Side-chain replacements in a minibinder against NsrR

The starting design, a helical minibinder of 77 residues, lay with its second and third helices against the HTH-type transcriptional repressor NsrR of Escherichia coli. All structures and binding effects described here were computed, not measured.

Target sequence: MQLTSFTDYGLRALIYMASLPEGRMTSISEVTDVYGVSRNHMVKIINQLSRAGYVTAVRGKNGGIRLGKSASAIRIGDVVRELEPLSLVNCSSEFCHITPACRLKQALSKAVQSFLTELDNYTLADLVEENQPLYKLLLVE

Starting binder sequence: QSPEEIIDFLYNVLDEFSDEELEEIFADDPQLMDDFGFFLMIGEEGVEDLSREERRELRRLYRKVRRAVRRYRRRLQ

The predicted pose of the binder on its target:
């Protein structure tokens, strides 16, 4: 199982921003350059993160983008709920005729909830706090 | 074009085009993409307090994006 690239790079953008020194702004281009990803994809990701309050723009000469709330207030499960389409199968009546009796949808929904519940045990701060190997890799790369 | 109208235009561009189309539209100007993303975020917060310089930058962005979109659309004809 793999998260979409949208969610994957949304989480990576937040990790990068949380890894920066206090007060340091970044830009969409800086984030894309660190990870070698499409700028256009990142624009849509950052826009959605901004609508949800995870990223904010700071105006002025020394402005840019930064986390919109404390890294300790950002639960990883909540970010995934915001960014990831969480339907694992198409159970619409147009696609699957057994939808009214479909136990598969129920089982997969429980699995998704368990996945999200586990991620709720982690904040963005937990991923970056005192993580010197990560910090070195992001600054070198 | 008012700041609000420009922001609406930028959102329409974001919504109208796929990632692949946007890559083609903005291919010539990486700084344009940064400015595009930055001002979309500003639009979420409101544009009432933009400085004179920021309004100038937003108008410049508008002209560049509009030109890039028109150029892209002509190639499709």
């Amino acid at each position: 199982m793999q998260l979409t690239s949208f969610t994957d790079y949304g989480l990576r953008a937040l990790i990068y921003m949380a890894s920066l020194p206090e007060g340091r702004m970044t830009s969409i281009s800086e984030v894309t350059d660190v990870y070698g990803v499409s700028r256009n994809h990142m624009v849509k990701i950052i826009n959605q993160l901004s609508r949800a309050g995870y990223v904010t723009a700071v105006r002025g000469k020394n402005g840019g983008i930064r986390l919109g709330k404390s890294a300790s207030a950002i639960r990883i499960g909540d970010v995934v709920r915001e960014l990831e389409p969480l339907s694992l199968v198409n159970c619409s009546s147009e696609f699957c005729h057994i939808t009214p009796a479909c136990r598969l949808k129920q089982a997969l929904s429980k699995a998704v909830q368990s996945f999200l519940t586990e991620l709720d045990n982690y904040t963005l701060a937990d991923l970056v706090e005192e993580n010197q190997p990560l910090y070195k890799l992001l600054l070198v790369e | 074009q008012s700041p609000e109208e420009i922001i609406d235009f930028l959102y329409n561009v974001l919504d109208e085009f796929s990632d692949e189309e946007l890559e083609e539209i903005f291919a010539d100007d990486p700084q344009l993409m940064d400015d595009f993303g930055f001002f979309l975020m500003i639009g979420e917060e409101g544009v009432e307090d933009l400085s004179r310089e920021e309004r100038r930058e937003l108008r410049r962005l508008y002209r560049k994006v509009r030109r890039a979109v028109r150029r892209y659309r002509r190639r499709l004809q």

On the binder's third helix, Met33 and Phe36 rested on target Val43, while Phe38, Met41 and Ile42 covered the strand around target Ala57. Binder Asp34 and Glu45 were hydrogen-bonded to target Ser29 and Thr56, respectively, and binder Glu44 formed a salt bridge with target Arg51. From the second helix, Asp19 engaged target His41 and Lys44. Each step was made on the current lead, the best design up to that point, and compared with it.

Step 1 altered the binder by D19A/E44N, and its predicted grip on the target loosened. Both replacements removed a carboxylate that had paired with a basic target residue, Lys44 or Arg51. The variant could not be placed reliably on the target, so its contacts offered no way to apportion the loss.

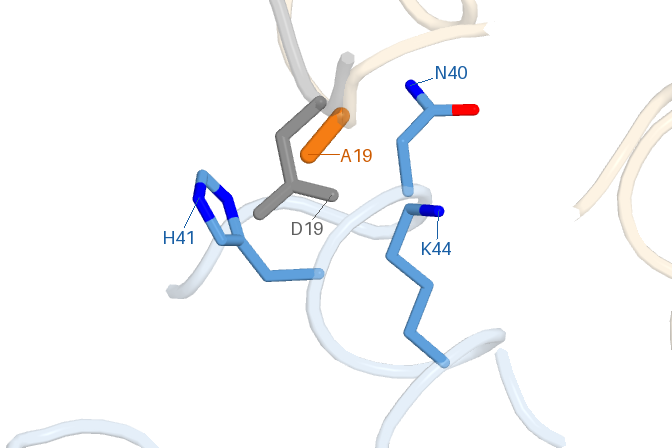
D19A near target Asn40, His41 and Lys44, with the old side chain gray, the new one orange and target residues blue. Dashes in these pictures mark polar contacts in a single prediction; only those that persist from model to model count as bonds in the text.

In step 2, modelled binding after E45R/V69I was worse than that of the current lead. Binder Glu45 had hydrogen-bonded to target Thr56, whereas Val69, in the fourth helix, had no stable contact with the target. The charge reversal was therefore the likelier cause, although no dependable pose emerged to support this.

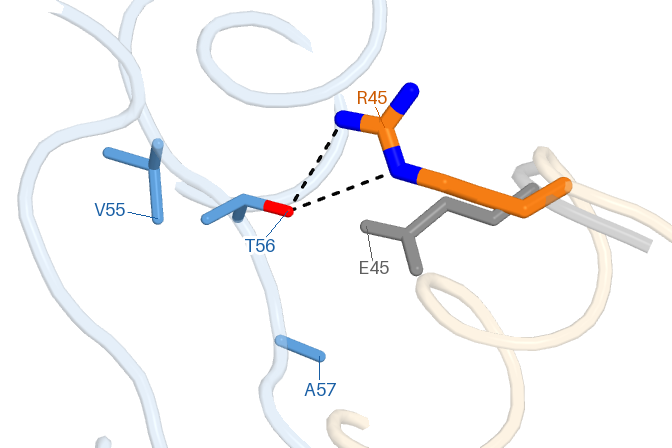
E45R beside target Val55, Thr56 and Ala57.

For L22M/M33Y/D34G, in step 3, the predicted outcome was a large loss of affinity. Binder Leu22 had touched target Asn40, Met33 had lain against Arg39, Asn40 and Val43, and Asp34 had bonded to Ser29. Glycine cannot supply side-chain hydrogen bonds and tends to destabilize helices, but the new pose was uncertain and no replacement could be singled out.

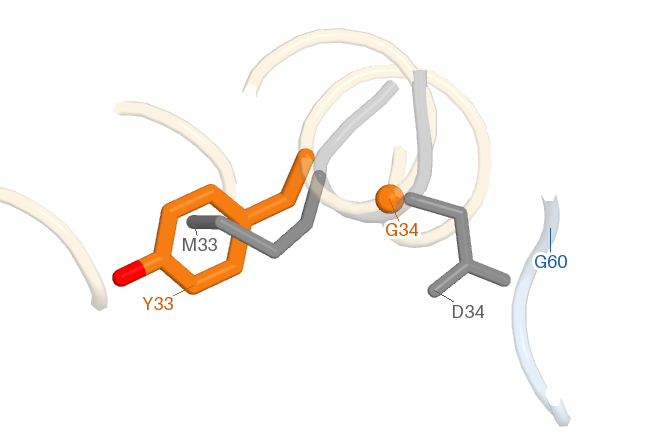
D34G and M33Y with target Gly60, the earlier binder superimposed on the new pose.

Step 4 introduced E44N alone, and the computed grip tightened greatly. Binder Asn44 gave up the salt bridge to target Arg51 but still lay against that residue, and it hydrogen-bonded to Ser50 and to the side chain and backbone of Asn47. The shorter amide, able to both donate and accept hydrogen bonds, apparently suited this target helix better. This variant became the current lead.

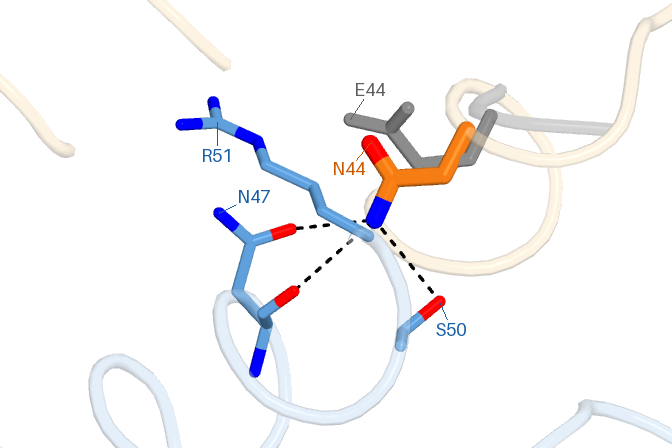
E44N facing target Asn47, Ser50 and Arg51.

In step 5, predicted binding after E23D/D34E was better than that of the current lead. Binder Glu23 had only grazed target Asn40, whereas Asp23 hydrogen-bonded to it and to Ser38. Binder Glu34 retained the bonds to target Ser29, added one to the Ile28 backbone and leaned on Ser27 and Ile28, plausibly because a longer acid better reached the exposed amides at the start of that helix. Either replacement could have supplied the gain, and both were carried forward.

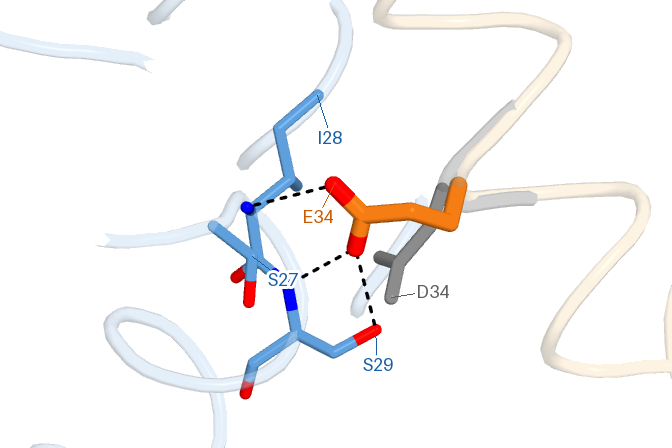
D34E next to target Ser27, Ile28 and Ser29.

For D19A, in step 6, the calculation gave a loss of affinity. Binder Ala19 touched target Asn40, His41 and Lys44 but lacked the aspartate's hydrogen bond to His41 and salt bridge to Lys44. Nearby, binder Leu22 lost hold of target Asn40, and Asp23 lost its bond to Ser38. In this background, the second helix seemed less well anchored without the acid.

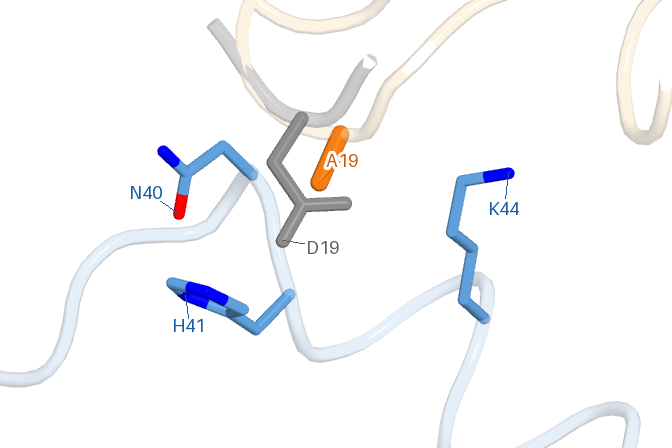
D19A with target Asn40, His41 and Lys44.

Step 7 changed the binder by S18Y/E45I, and its modelled grip weakened. Binder loop position 18 only brushed target Lys44 with either side chain. Binder Ile45 could not reproduce the glutamate's hydrogen bonds to target Thr56 and the Ala57 backbone and made little contact in their place, which suggested that the cost arose there.

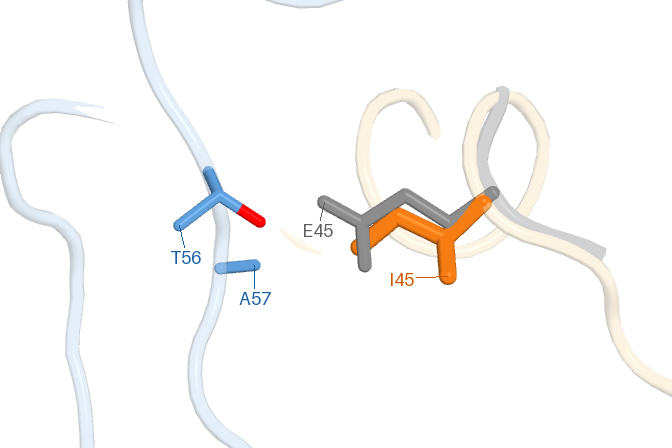
E45I alongside target Thr56 and Ala57.

In step 8, computed binding after G37L fell below that of the current lead. Gly37, in the binder's third helix, had scarcely met target Ile28 and Val43, while leucine pressed on both and on Ile46 and Asn47. Binder Leu22 meanwhile lost its contacts with target Asn40. The added bulk may have kept the binder from seating closely, despite the hydrophobic match.

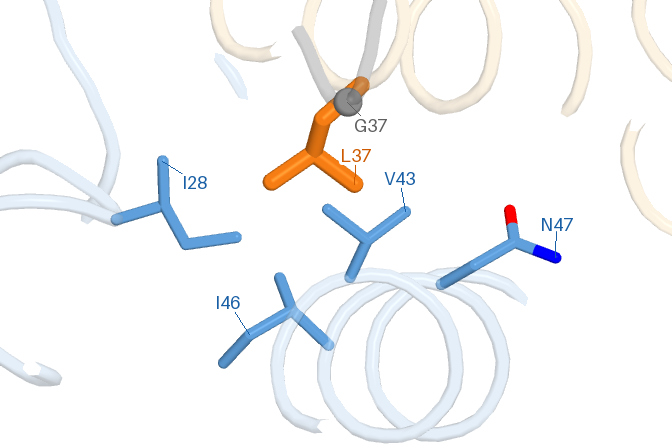
G37L among target Ile28, Val43, Ile46 and Asn47.

For D19E/D23E/E45K, in step 9, a large loss of affinity was predicted. Binder Glu19 kept the hydrogen bond to target His41 but not the salt bridge to Lys44, and Glu23 bonded to Asn40 but not Ser38. Binder Lys45 bonded to the backbone of target Ala57 but no longer to Thr56. Each position thus shed a polar interaction, even where charge was conserved, although their separate costs were unresolved.

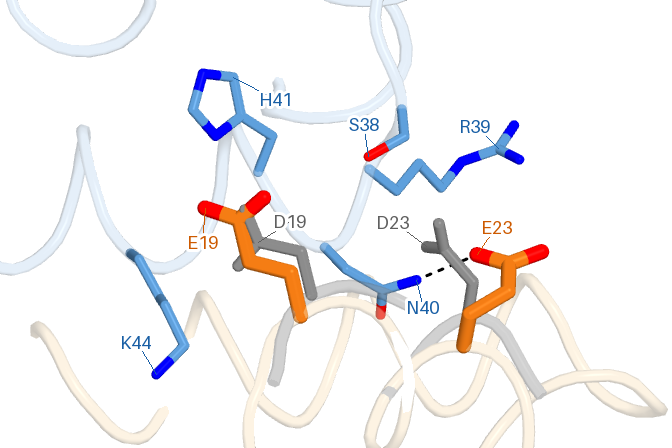
D19E and D23E near target Ser38, Arg39, Asn40, His41 and Lys44.

Step 10 brought in L14Q/M41V, and the predicted grip stayed about as it was. In the binder's first helix, Gln14 preserved the contacts with target Lys44 and Asn47 and added a hydrogen bond to the latter. Binder Val41 remained against target Ser50, Thr56 and Ala57 but fell short of Ile46, Val55 and Ile65. The effects may have been small or may have cancelled, and the lead was unchanged.

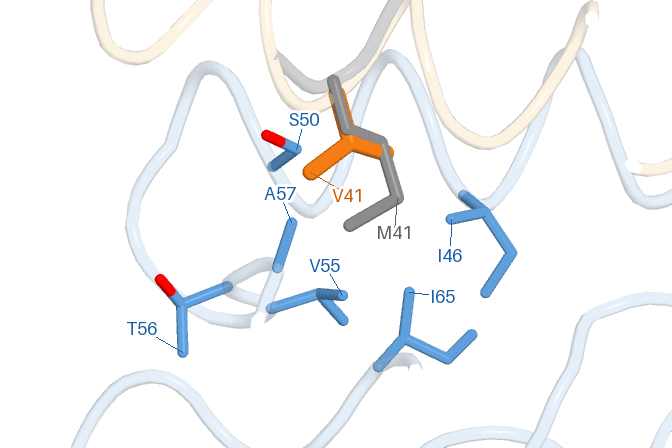
M41V with target Ile46, Ser50, Val55, Thr56, Ala57 and Ile65.

In step 11, modelled binding after I42L was slightly worse than that of the current lead. Both isomers rested on target Ala57 and Arg59, so the direct contacts did not explain the difference. Elsewhere, binder Leu14 and Leu50 lost touch with target Asn47 and Arg59, respectively.

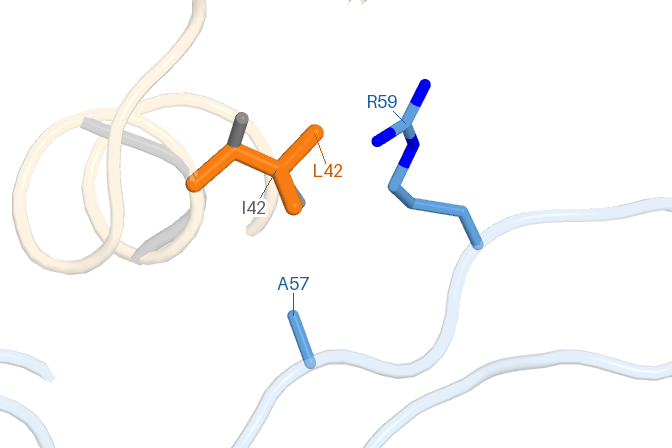
I42L beside target Ala57 and Arg59.

For S18E/F26Q/E45F, in step 12, the computed outcome was a steep loss of affinity. Binder position 18 remained peripheral, and Gln26 hydrogen-bonded to target Asn40, which the phenylalanine had hardly reached. Binder Phe45 forfeited the bonds to target Thr56 and Ala57 and merely skimmed Ser50 and Thr56. Losing the glutamate was again a plausible, though unisolated, cause.

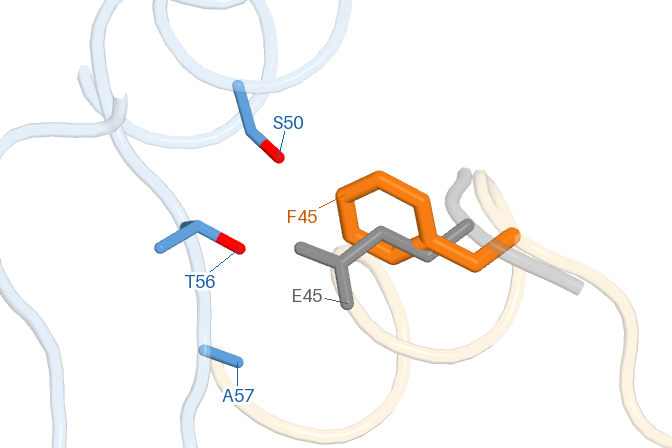
E45F near target Ser50, Thr56 and Ala57.

Step 13 altered the binder by D19A/M41V/I42V, and its predicted grip tightened. Binder Ala19 lay against target His41 and Lys44 without the former polar bonds, Val41 kept only Ser50, Thr56 and Ala57, and Val42 kept Arg59 but left Ala57. Meanwhile the backbone of binder Leu14 gained a hydrogen bond to target Lys44, and binder Glu45 settled against Thr56.

Since D19A alone had been unfavorable and M41V had belonged to a neutral pair, the gain may have come from I42V or from the smaller side chains fitting better in combination. All three replacements passed into the current lead.

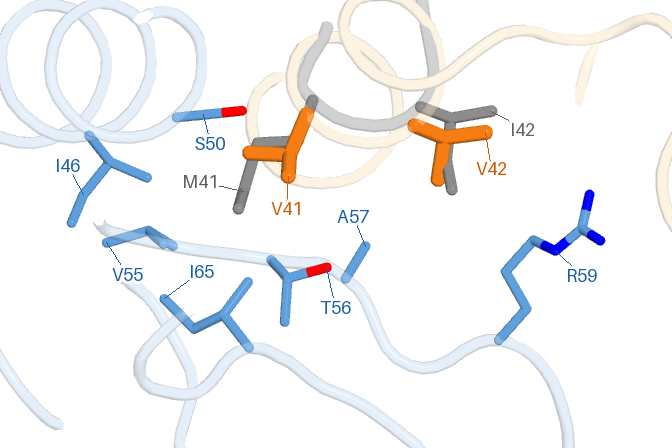
M41V and I42V facing target Ile46, Ser50, Val55, Thr56, Ala57, Arg59 and Ile65.

In step 14, expected binding after G37F/E45K was far worse than that of the current lead. An aromatic ring replaced the binder glycine facing target Ile28 and Val43, and lysine replaced the acid bonded to target Thr56 and Ala57. Crowding and lost hydrogen bonding were both plausible, but the modelled placement was too uncertain to show either.

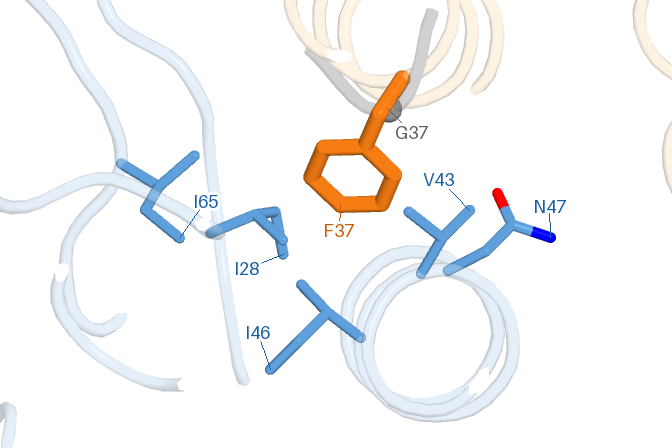
G37F with target Ile28, Val43, Ile46, Asn47 and Ile65.

For M33E, in step 15, essentially no change in affinity was predicted. Binder Met33 had nestled against target Ile28, Arg39 and Val43, whereas Glu33 formed a salt bridge with Arg39 and a hydrogen bond with Asn40. The polar gains seemed to offset the lost hydrophobic contact, and the replacement was not kept.

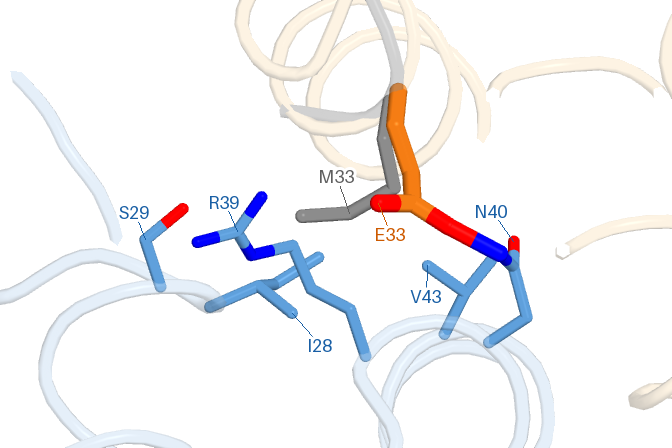
M33E among target Ile28, Ser29, Arg39, Asn40 and Val43.

The best design overall was that of step 13, which carried D19A/E23D/D34E/M41V/I42V/E44N. Its interface was modelled with confidence, and its predicted binding was far better than that of the start.

Final binder sequence: QSPEEIIDFLYNVLDEFSAEELDEIFADDPQLMEDFGFFLVVGNEGVEDLSREERRELRRLYRKVRRAVRRYRRRLQ

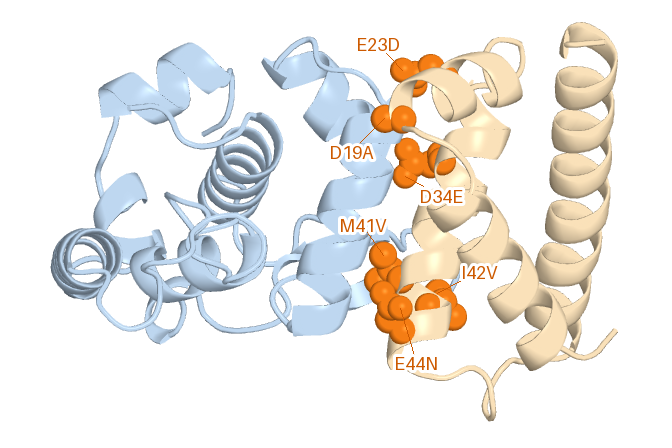
The whole final complex, with the target pale blue, the binder pale orange and side chains that differ from the start as orange spheres.

The predictions favored an interface carried by the binder's third helix. The clearest preference was for asparagine at 44, bonding to target Asn47 and Ser50. Glutamate at 34, toward target Ile28 and Ser29, and aspartate at 23, toward Asn40, were favored as a pair. Valines at binder positions 41 and 42 suited the target strand when combined with alanine at 19, although aspartate was preferred there beside the larger Met41 and Ile42. Binder Phe36 and Phe38 supplied aromatic packing but were never varied, and position 33 accepted methionine or glutamate.

The predictions argued against bulk at binder Gly37 and, mildly, against leucine at 42. They also favored keeping binder Glu45 opposite target Thr56 and Ala57, since every variant with a basic or hydrophobic residue there fared worse, although each carried other replacements too.